Engineer: The target is the bacterial RNA-binding protein KhpA: MKEFVEYVARALVDNPDRVQVMETERSGALVLELSVDPSDFGKVIGKQGRVCSAIRALLSCAAGKLGRRVVLNILEPPDGRRAAGEDVAPHEEPAPQA

The starting binder is an antibody Fv: VH: QVQLVQSGAEVKKPGASVKVSCKGSGYTSTEDYTHWVRQAPGQRLEWIGEIDMQFGGTRYNQKFKGRVTLTVDISASTAYMELSSLRSEDTAVYYCARDSGFEIWLEIWGQGTLVTVSS VL: DVVMTQSPLSLPVTPGEPASISCRSSQSLLDSSGEELLNWYLQKPGQSPQLLIYGASNRFSGVPDRFSGSGSGTDFTLKISRVEAEDVGVYYCMQTDDSTLTFGQGTKVEIK

A model of the two together, with the target as the first chain:
């Protein structure tokens, strides 16, 4: 699964050489941590989180064959500045209730 | 507080199918899993499988592979377990249980659904 | 599948006395991060199971401190320091290390 995420992420970004995926095991789950160049963060998240949700959906379907849960964690850029676009969950909700 | 409410008791004949529902309320996580666990009279708890409430990915106990199908209605926060080709040994209380995704704790359980298979 | 073996299967206790339940697994439950992938549940009469202990030794929220878990690898123990009437029921260990989750046979704790 690590190589699958690497392949997809490298195809989506402008800086494929900056793509890193770390694979760890925690509590019986396979945890994949994806890191990209800060300028590419929005490309792996996608508008309204659509790109990361698609990747997570495919990993979720693969869980049955792996016998493990697979969790994708996309690391935010360290400077706190996100590329234009959306965070995963909070962006789905309109903050102004106007 | 998350609560799980299951559909009512079922009586079935051998060879039939049963579909049990599990509706959650008080939903607070983006990564929830619903497990299905059964308990035949006087027997231990037996895990059937789990389903990802966000994306529908499943894992099954191989014992039930081919007879069980787990599905989800994400918008209704409702999981379903369908067990086919029922036999008398499938008579049990069927529980749903949920965890908040990362750790497999099964911290919240439904009230149970009695399924009786009688010839 | 990982086989989980509990002992004793029946445990009559006098209120106020300690109780101890053993759980043994057919393989180590220690994961690569140092966590023990073992949980304990209580099923009170007529009720659904409820989580008591996760990770072999961590009490779940709201569980009284008279309950404690210990052990590592293949041998685990649940202790009740002073049994109360509300503690009656069937106790199960469950492993989460394998792709198929498995429970022990259960230990029925009852007041004698």
């Amino acid at each position: 699964m690590k190589e699958f995420v690497e392949y997809v992420a490298r195809a989506l970004v402008d800086n494929p050489d900056r793509v890193q995926v770390m694979e760890t095991e925690r509590s019986g789950a396979l945890v994949l941590e994806l890191s990209v160049d800060p300028s590419d963060f929005g490309k792996v998240i996608g508008k309204q989180g659509r790109v990361c949700s698609a990747i997570r959906a495919l990993l979720s379907c693969a869980a049955g064959k792996l016998g493990r849960r697979v969790v994708l964690n996309i690391l935010e850029p360290p400077d706190g500045r996100r590329a234009a676009g959306e965070d995963v969950a909070p962006h789905e909700e309109p903050a102004p209730q106007a | 507080q998350v609560q799980l409410v299951q559909s009512g008791a079922e009586v079935k004949k051998p060879g039939a199918s049963v579909k049990v529902s599990c509706k959650g309320s008080g939903y607070t996580s983006t990564e929830d899993y619903t497990h299905w666990v059964r308990q035949a009279p006087g027997q231990r708890l037996e895990w059937i499988g789990e389903i990802d409430m966000q994306f529908g990915g499943t894992r099954y106990n191989q014992k039930f592979k081919g007879r069980v199908t787990l599905t989800v209605d994400i918008s209704a926060s409702t999981a379903y377990m369908e067990l086919s080709s029922l036999r008398s040994e499938d008579t049990a209380v069927y529980y749903c249980a949920r965890d908040s995704g990362f750790e497999i704790w099964l911290e919240i359980w439904g009230q149970g659904t009695l399924v009786t298979v009688s010839s | 599948d990982v086989v989980m073996t509990q002992s004793p299967l029946s445990l009559p206790v006098t209120p106020g006395e300690p109780a101890s339940i053993s759980c043994r697994s057919s393989q180590s439950l220690l994961d690569s991060s140092g966590e023990e992938l073992l949980n304990w549940y209580l099923q009170k009469p007529g009720q659904s199971p409820q989580l008591l202990i996760y990770g072999a030794s961590n009490r779940f929220s709201g569980v009284p401190d008279r309950f404690s878990g210990s052990g590592s690898g293949t041998d685990f123990t649940l202790k009740i320091s002073r049994v109360e009437a509300e503690d009656v029921g069937v106790y199960y260990c469950m492993q989460t290390d394998d792709s198929t989750l498995t429970f022990g046979q259960g230990t029925k704790v009852e007041i004698k």

How does it sit?

Analyst: However plausible they seem, all structures and outcomes here are computed rather than measured. Numbering is sequential along each chain; H: and L: mark the binder's heavy and light chains, and target residues have no prefix.

Target loop residue Arg69 forms salt bridges with H:Glu50 and H:Asp99, takes hydrogen bonds from H:His35 and the H:Gly101 backbone, and lies against H:Tyr33 and H:Ile104. CDR-H2 covers the helix around Ser60, while CDR-L1 and CDR-H3 meet Glu25, Arg26 and Ser27.

Engineer: Does the candidate with H:Arg59 to Gly and H:Ile104 to Tyr bind more tightly than its parent, the best design so far?

Analyst: No, predicted binding is far weaker. In the parent, H:Arg59 of CDR-H2 touches Ala63, Gly67 and Arg68, and H:Ile104 of CDR-H3 flanks Arg69. The candidate has no reliable pose, so lost packing or added bulk could be responsible.

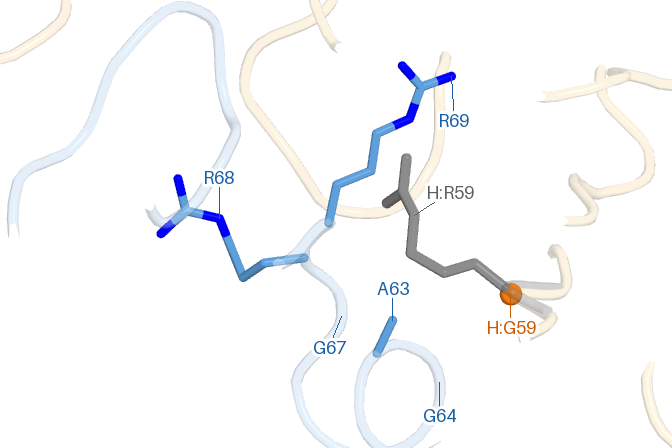
H:Arg59 to Gly on the parent's pose near Gly67 and Arg68, with the old side chain gray, the new orange and target residues blue. Only one of the repeated predictions is pictured each time, with dashes for its possible hydrogen bonds; only those that persist from model to model count as bonds in the text.

Engineer: Does L:Ser33 to Tyr give better affinity?

Analyst: No, poorer predicted affinity. This CDR-L1 serine only grazes Glu25. A large ring may not fit there, but its placement is uncertain and the contacts don't explain the loss.

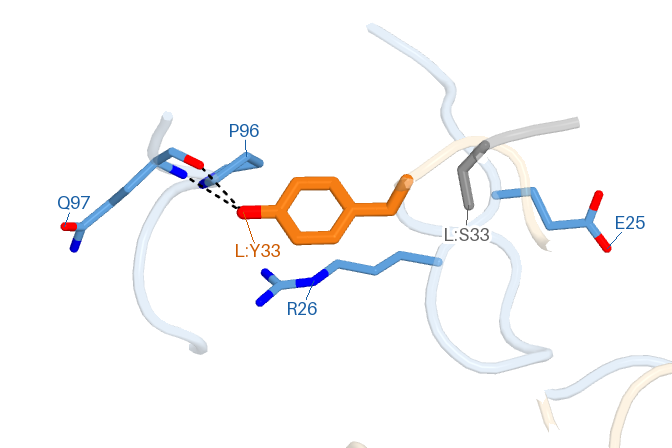
L:Ser33 to Tyr, with Glu25, Arg26, Pro96 and Gln97.

Engineer: Does H:Tyr33 to Leu make the association less stable?

Analyst: Yes, the modelled association is much less stable, with no dependable pose. The CDR-H1 tyrosine lies against Arg69. An aromatic face suits arginine's flat, charged group, and leucine probably cannot replace that interaction.

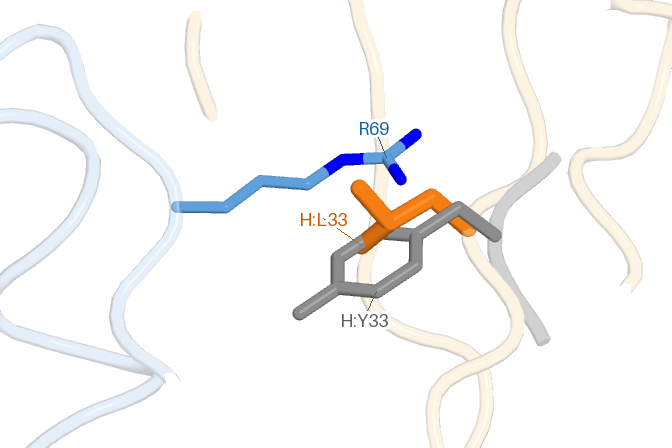
H:Tyr33 to Leu on the parent's pose, beside Arg69.

Engineer: With H:Tyr33 to Arg and H:Arg59 to Leu, is the target held more tightly?

Analyst: No, far less tightly in the prediction. A positive charge replaces the ring beside Arg69, and leucine cannot make H:Arg59's hydrogen bond to the Gly67 backbone. Either could hurt, though the new geometry is unresolved.

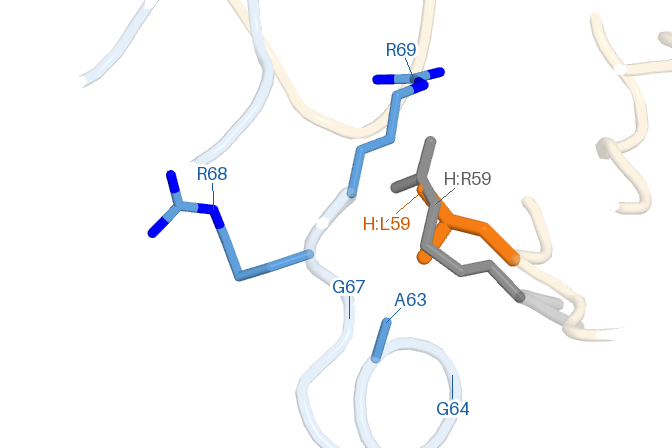
H:Arg59 to Leu, with Ala63, Gly67 and Arg68.

Engineer: Is binding lost with H:Tyr33 to Ile and H:Phe102 to Trp?

Analyst: Yes, predicted binding declines. The ring on Arg69 goes again, and the CDR-H3 side chain resting on Arg26 and Val71 grows. The drop is smaller than with H:Leu33, but without a trustworthy pose or separate mutations, neither change can be credited for that.

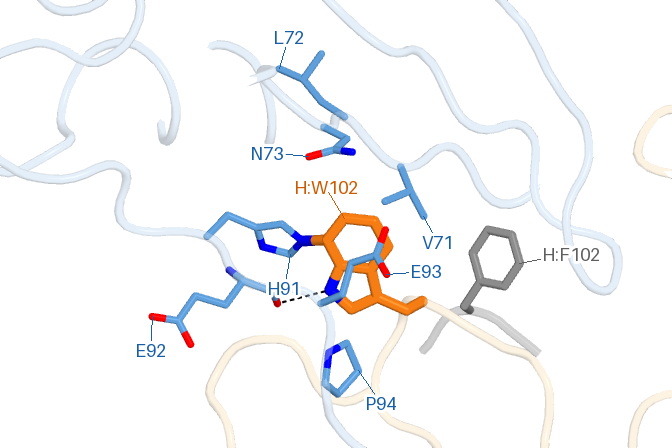
H:Phe102 to Trp, with Val71, Leu72 and Asn73.

Engineer: Say we combine H:Tyr33 to Leu with H:Ile104 to Val. Gain, loss, or no real change?

Analyst: A large predicted loss, with no settled pose. Both original side chains press against Arg69. The leucine is already very damaging alone, so this says little about valine.

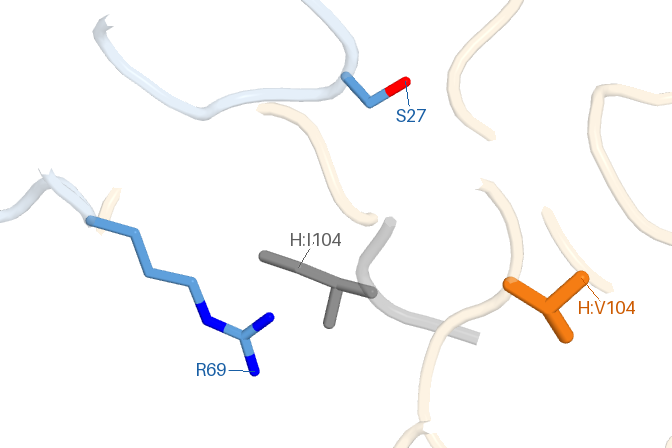
H:Ile104 to Val on the parent's pose, near Ser27 and Arg69.

Engineer: Does the candidate with H:Gly57 to His and H:Ile104 to Asp bind more tightly?

Analyst: No, computed binding is much weaker. The H:Gly57 backbone hydrogen-bonds to Ser60, where histidine may crowd the helix. Aspartate might seem to suit Arg69, but it removes isoleucine's nonpolar packing surface. No clear pose emerges to tell these effects apart.

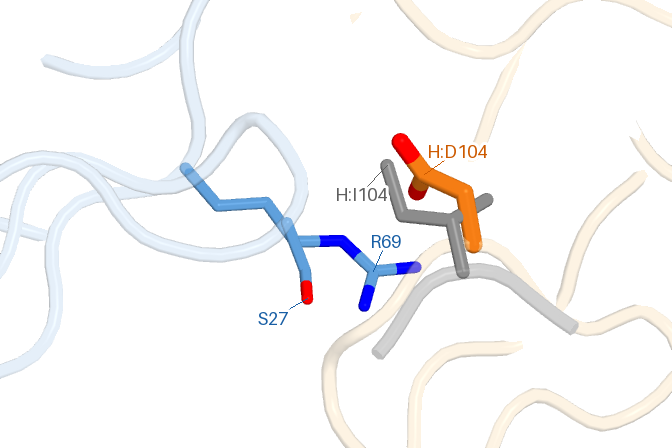
H:Ile104 to Asp on the parent's pose, near Ser27 and Arg69.

Engineer: Does H:Phe55 to Leu improve affinity?

Analyst: No, expected affinity is far poorer. This CDR-H2 ring spans Ser53, Arg56, Ala57 and Ser60 on the helix. Leucine is also hydrophobic but probably covers too little of that surface; the candidate cannot be placed reliably.

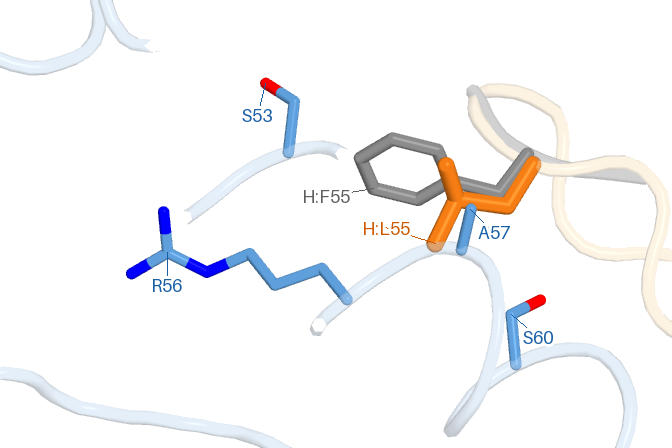
H:Phe55 to Leu on the parent's pose, with Ser53, Arg56, Ala57 and Ser60.

Engineer: Do H:Glu50 to Asp and H:Asp99 to Trp destabilize the association?

Analyst: Yes, predicted stability falls sharply, leaving the pose uncertain. Both of Arg69's salt-bridge partners change. The shorter acid may not reach, and tryptophan replaces charge with bulk.

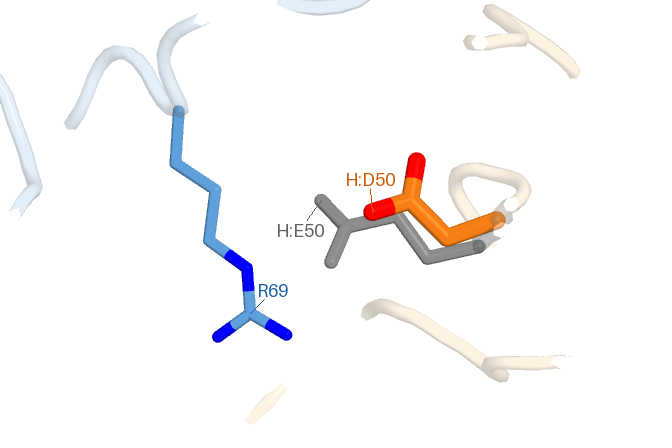
H:Glu50 to Asp on the parent's pose, beside Arg69.

Engineer: With L:Thr96 to Tyr and L:Asp97 to Gln, is the target bound more tightly?

Analyst: Yes, more tightly as modelled, and this becomes the parent. In CDR-L3, threonine only brushes Gly28, whereas tyrosine rests on Ser27. The aspartate has no steady contact, while glutamine makes a backbone hydrogen bond to Arg68. Longer reach may help, though neither mutation is isolated. Elsewhere, L:Glu35 gains a salt bridge with Arg26, H:Gly101 loses its bond to Arg69, and H:Phe102 leaves Arg26.

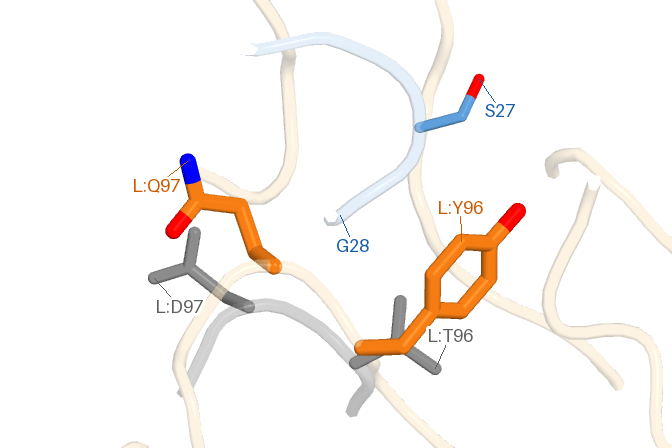
L:Thr96 to Tyr and L:Asp97 to Gln, with Ser27 and Gly28.

Engineer: Does L:Asp31 to Asn give better affinity than this parent has?

Analyst: Yes, better predicted affinity, and it carries forward. This CDR-L1 position trades a hydrogen bond to the Ser27 backbone for packing against Glu25. A neutral amide plausibly sits more easily beside that acid. H:Gly101 also regains its bond to Arg69, H:Phe102 contacts Val71 and H:Glu103 pairs with Arg26, although L:Ser32 loses a bond to the Glu25 backbone.

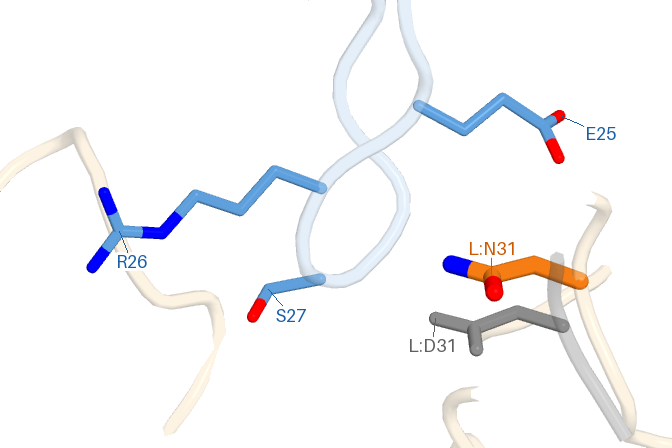
L:Asp31 to Asn, with Glu25, Arg26 and Ser27.

Engineer: Do H:Thr58 to Asp and H:Glu103 to Lys make the association less stable?

Analyst: No, it is predicted to be more stable, so both join the parent. H:Thr58's backbone bond to Gly64 gives way to a faint contact. H:Glu103 bridges to Arg26 and hydrogen-bonds to Ser27, whereas lysine merely skims Ser27 and Arg69. H:Phe102 moves from Val71 onto Arg26 and Val31, and H:Arg59 stops packing against Ala63 and Gly67. With so much given up, the contacts don't explain the gain.

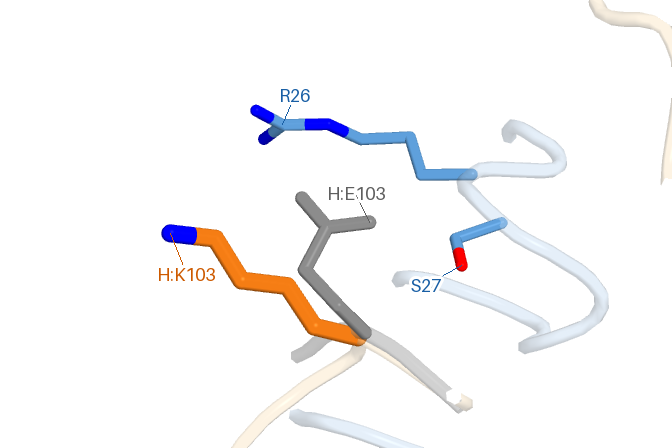
H:Glu103 to Lys, with Arg26 and Ser27.

Engineer: Is binding lost with H:Asp99 to Tyr and H:Phe102 to Tyr?

Analyst: Yes, computed binding declines steeply, with no credible pose. One mutation removes a salt bridge to Arg69; the other adds a hydroxyl to the ring against Arg26 and Val31. The missing charge is a plausible cause, but is not isolated.

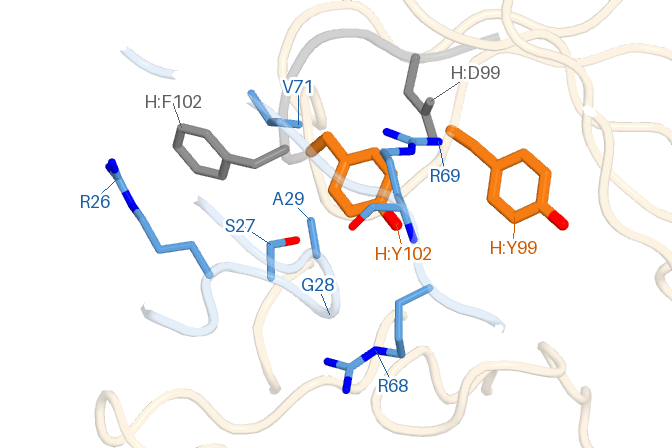
H:Asp99 to Tyr and H:Phe102 to Tyr on the parent's pose, near Arg26, Arg69 and Val71.

Engineer: Suppose we introduce L:Glu35 to Trp. Gain, loss, or no real change?

Analyst: A large predicted loss. This CDR-L1 glutamate hydrogen-bonds to the Ser27 backbone. Tryptophan's position is unclear, but it probably forfeits that bond and crowds the loop.

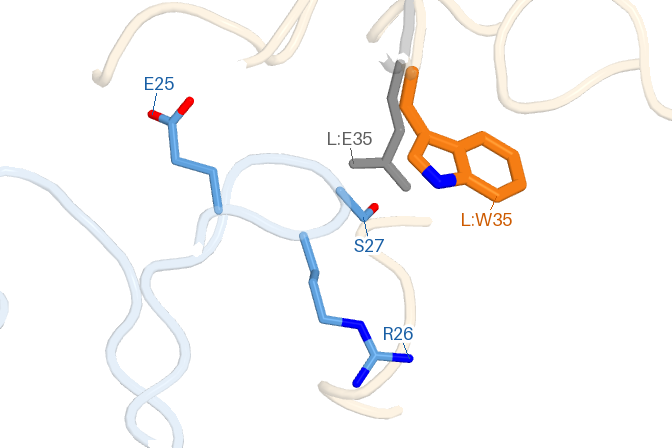
L:Glu35 to Trp on the parent's pose, near Glu25, Arg26 and Ser27.

Engineer: Does the candidate with H:Glu50 to Val and H:Arg59 to Gly bind more tightly?

Analyst: No, modelled binding is weaker, in a different pose. Valine has no steady contact in place of the Arg69 salt bridge, and glycine gives up packing on Arg68 and scarcely reaches Arg69. Together they probably loosen the hold on this loop.

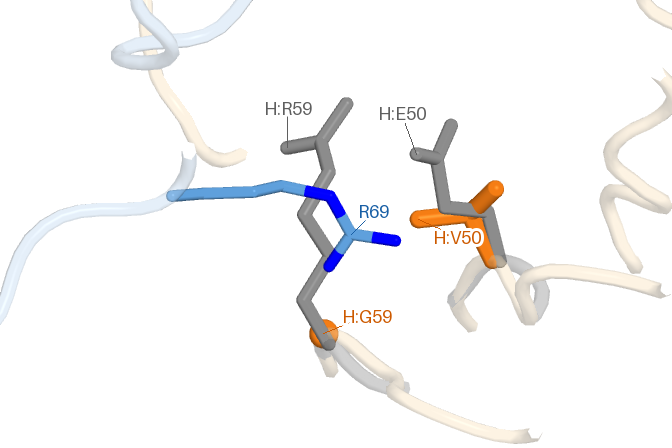
H:Glu50 to Val and H:Arg59 to Gly near Arg69, with the parent overlaid on the candidate's pose.

Engineer: Do H:Gly101 to Tyr and L:Tyr96 to Arg give better affinity?

Analyst: No, much poorer predicted affinity. The glycine backbone bonds to Arg69, and L:Tyr96 lies on Ser27. Added bulk may distort CDR-H3, and arginine may suit this arginine-rich site badly, but there is no firm pose to check.

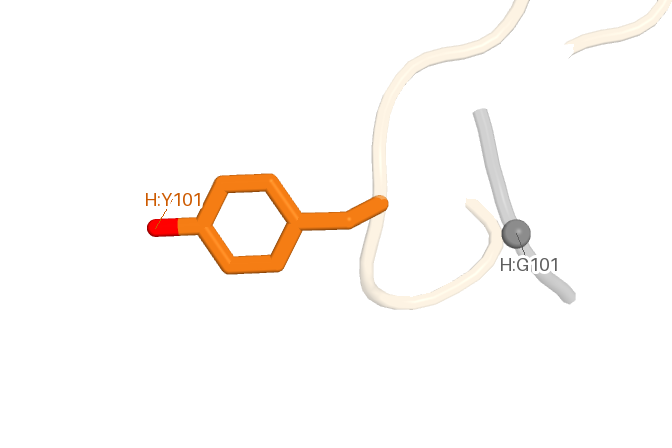
H:Gly101 to Tyr on the parent's pose, with no target residue close enough to draw.

Engineer: Do H:Ser100 to Glu and L:Glu35 to Tyr make the association less stable?

Analyst: Yes, far less stable in the prediction. H:Glu100 only grazes Arg69, as the serine does, so the added acid gains no salt bridge. The pose shifts, and L:Tyr35 lies against Glu93 and Pro96 instead of bonding to Ser27. As with tryptophan, losing that bond may matter.

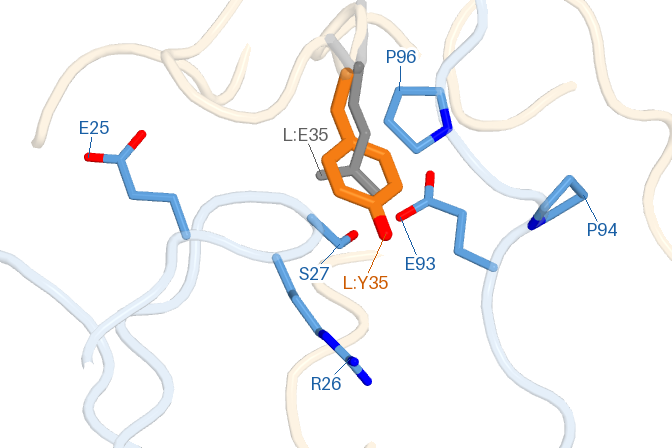
L:Glu35 to Tyr with Ser27, Glu93 and Pro96, the parent overlaid on the candidate's pose.

Engineer: Which design ranks highest overall?

Analyst: The one carrying L:Thr96 to Tyr, L:Asp97 to Gln, L:Asp31 to Asn, H:Thr58 to Asp and H:Glu103 to Lys. It ranks far above the start, with a confidently predicted interface.

Its sequence is: VH: QVQLVQSGAEVKKPGASVKVSCKGSGYTSTEDYTHWVRQAPGQRLEWIGEIDMQFGGDRYNQKFKGRVTLTVDISASTAYMELSSLRSEDTAVYYCARDSGFKIWLEIWGQGTLVTVSS VL: DVVMTQSPLSLPVTPGEPASISCRSSQSLLNSSGEELLNWYLQKPGQSPQLLIYGASNRFSGVPDRFSGSGSGTDFTLKISRVEAEDVGVYYCMQYQDSTLTFGQGTKVEIK

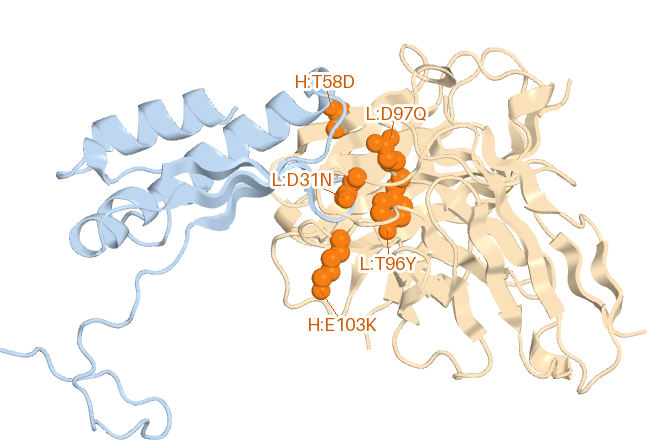
The whole final complex, target pale blue and binder pale orange, with side chains that differ from the start as orange spheres.

Engineer: What does this target want from a binder?

Analyst: The predictions favor enclosing Arg69 with the acids H:Glu50 and H:Asp99, aromatic H:Tyr33 and nonpolar H:Ile104, plus hydrogen bonds from H:His35 and H:Gly101. On the helix they favor the broad ring of H:Phe55, with H:Asp52 and H:Gly57 bonding to Ser60. Around Glu25 and Ser27 they favor neutral L:Asn31, small L:Ser33 and hydrogen-bonding L:Glu35. L:Tyr96 with L:Gln97, and H:Asp58 with H:Lys103, are supported only as pairs.

Single mutations argue against leucine in place of H:Tyr33 or H:Phe55, and against bulky rings in place of L:Ser33 or L:Glu35. Less directly, the paired predictions argue against disturbing Arg69's acidic partners or replacing H:Arg59.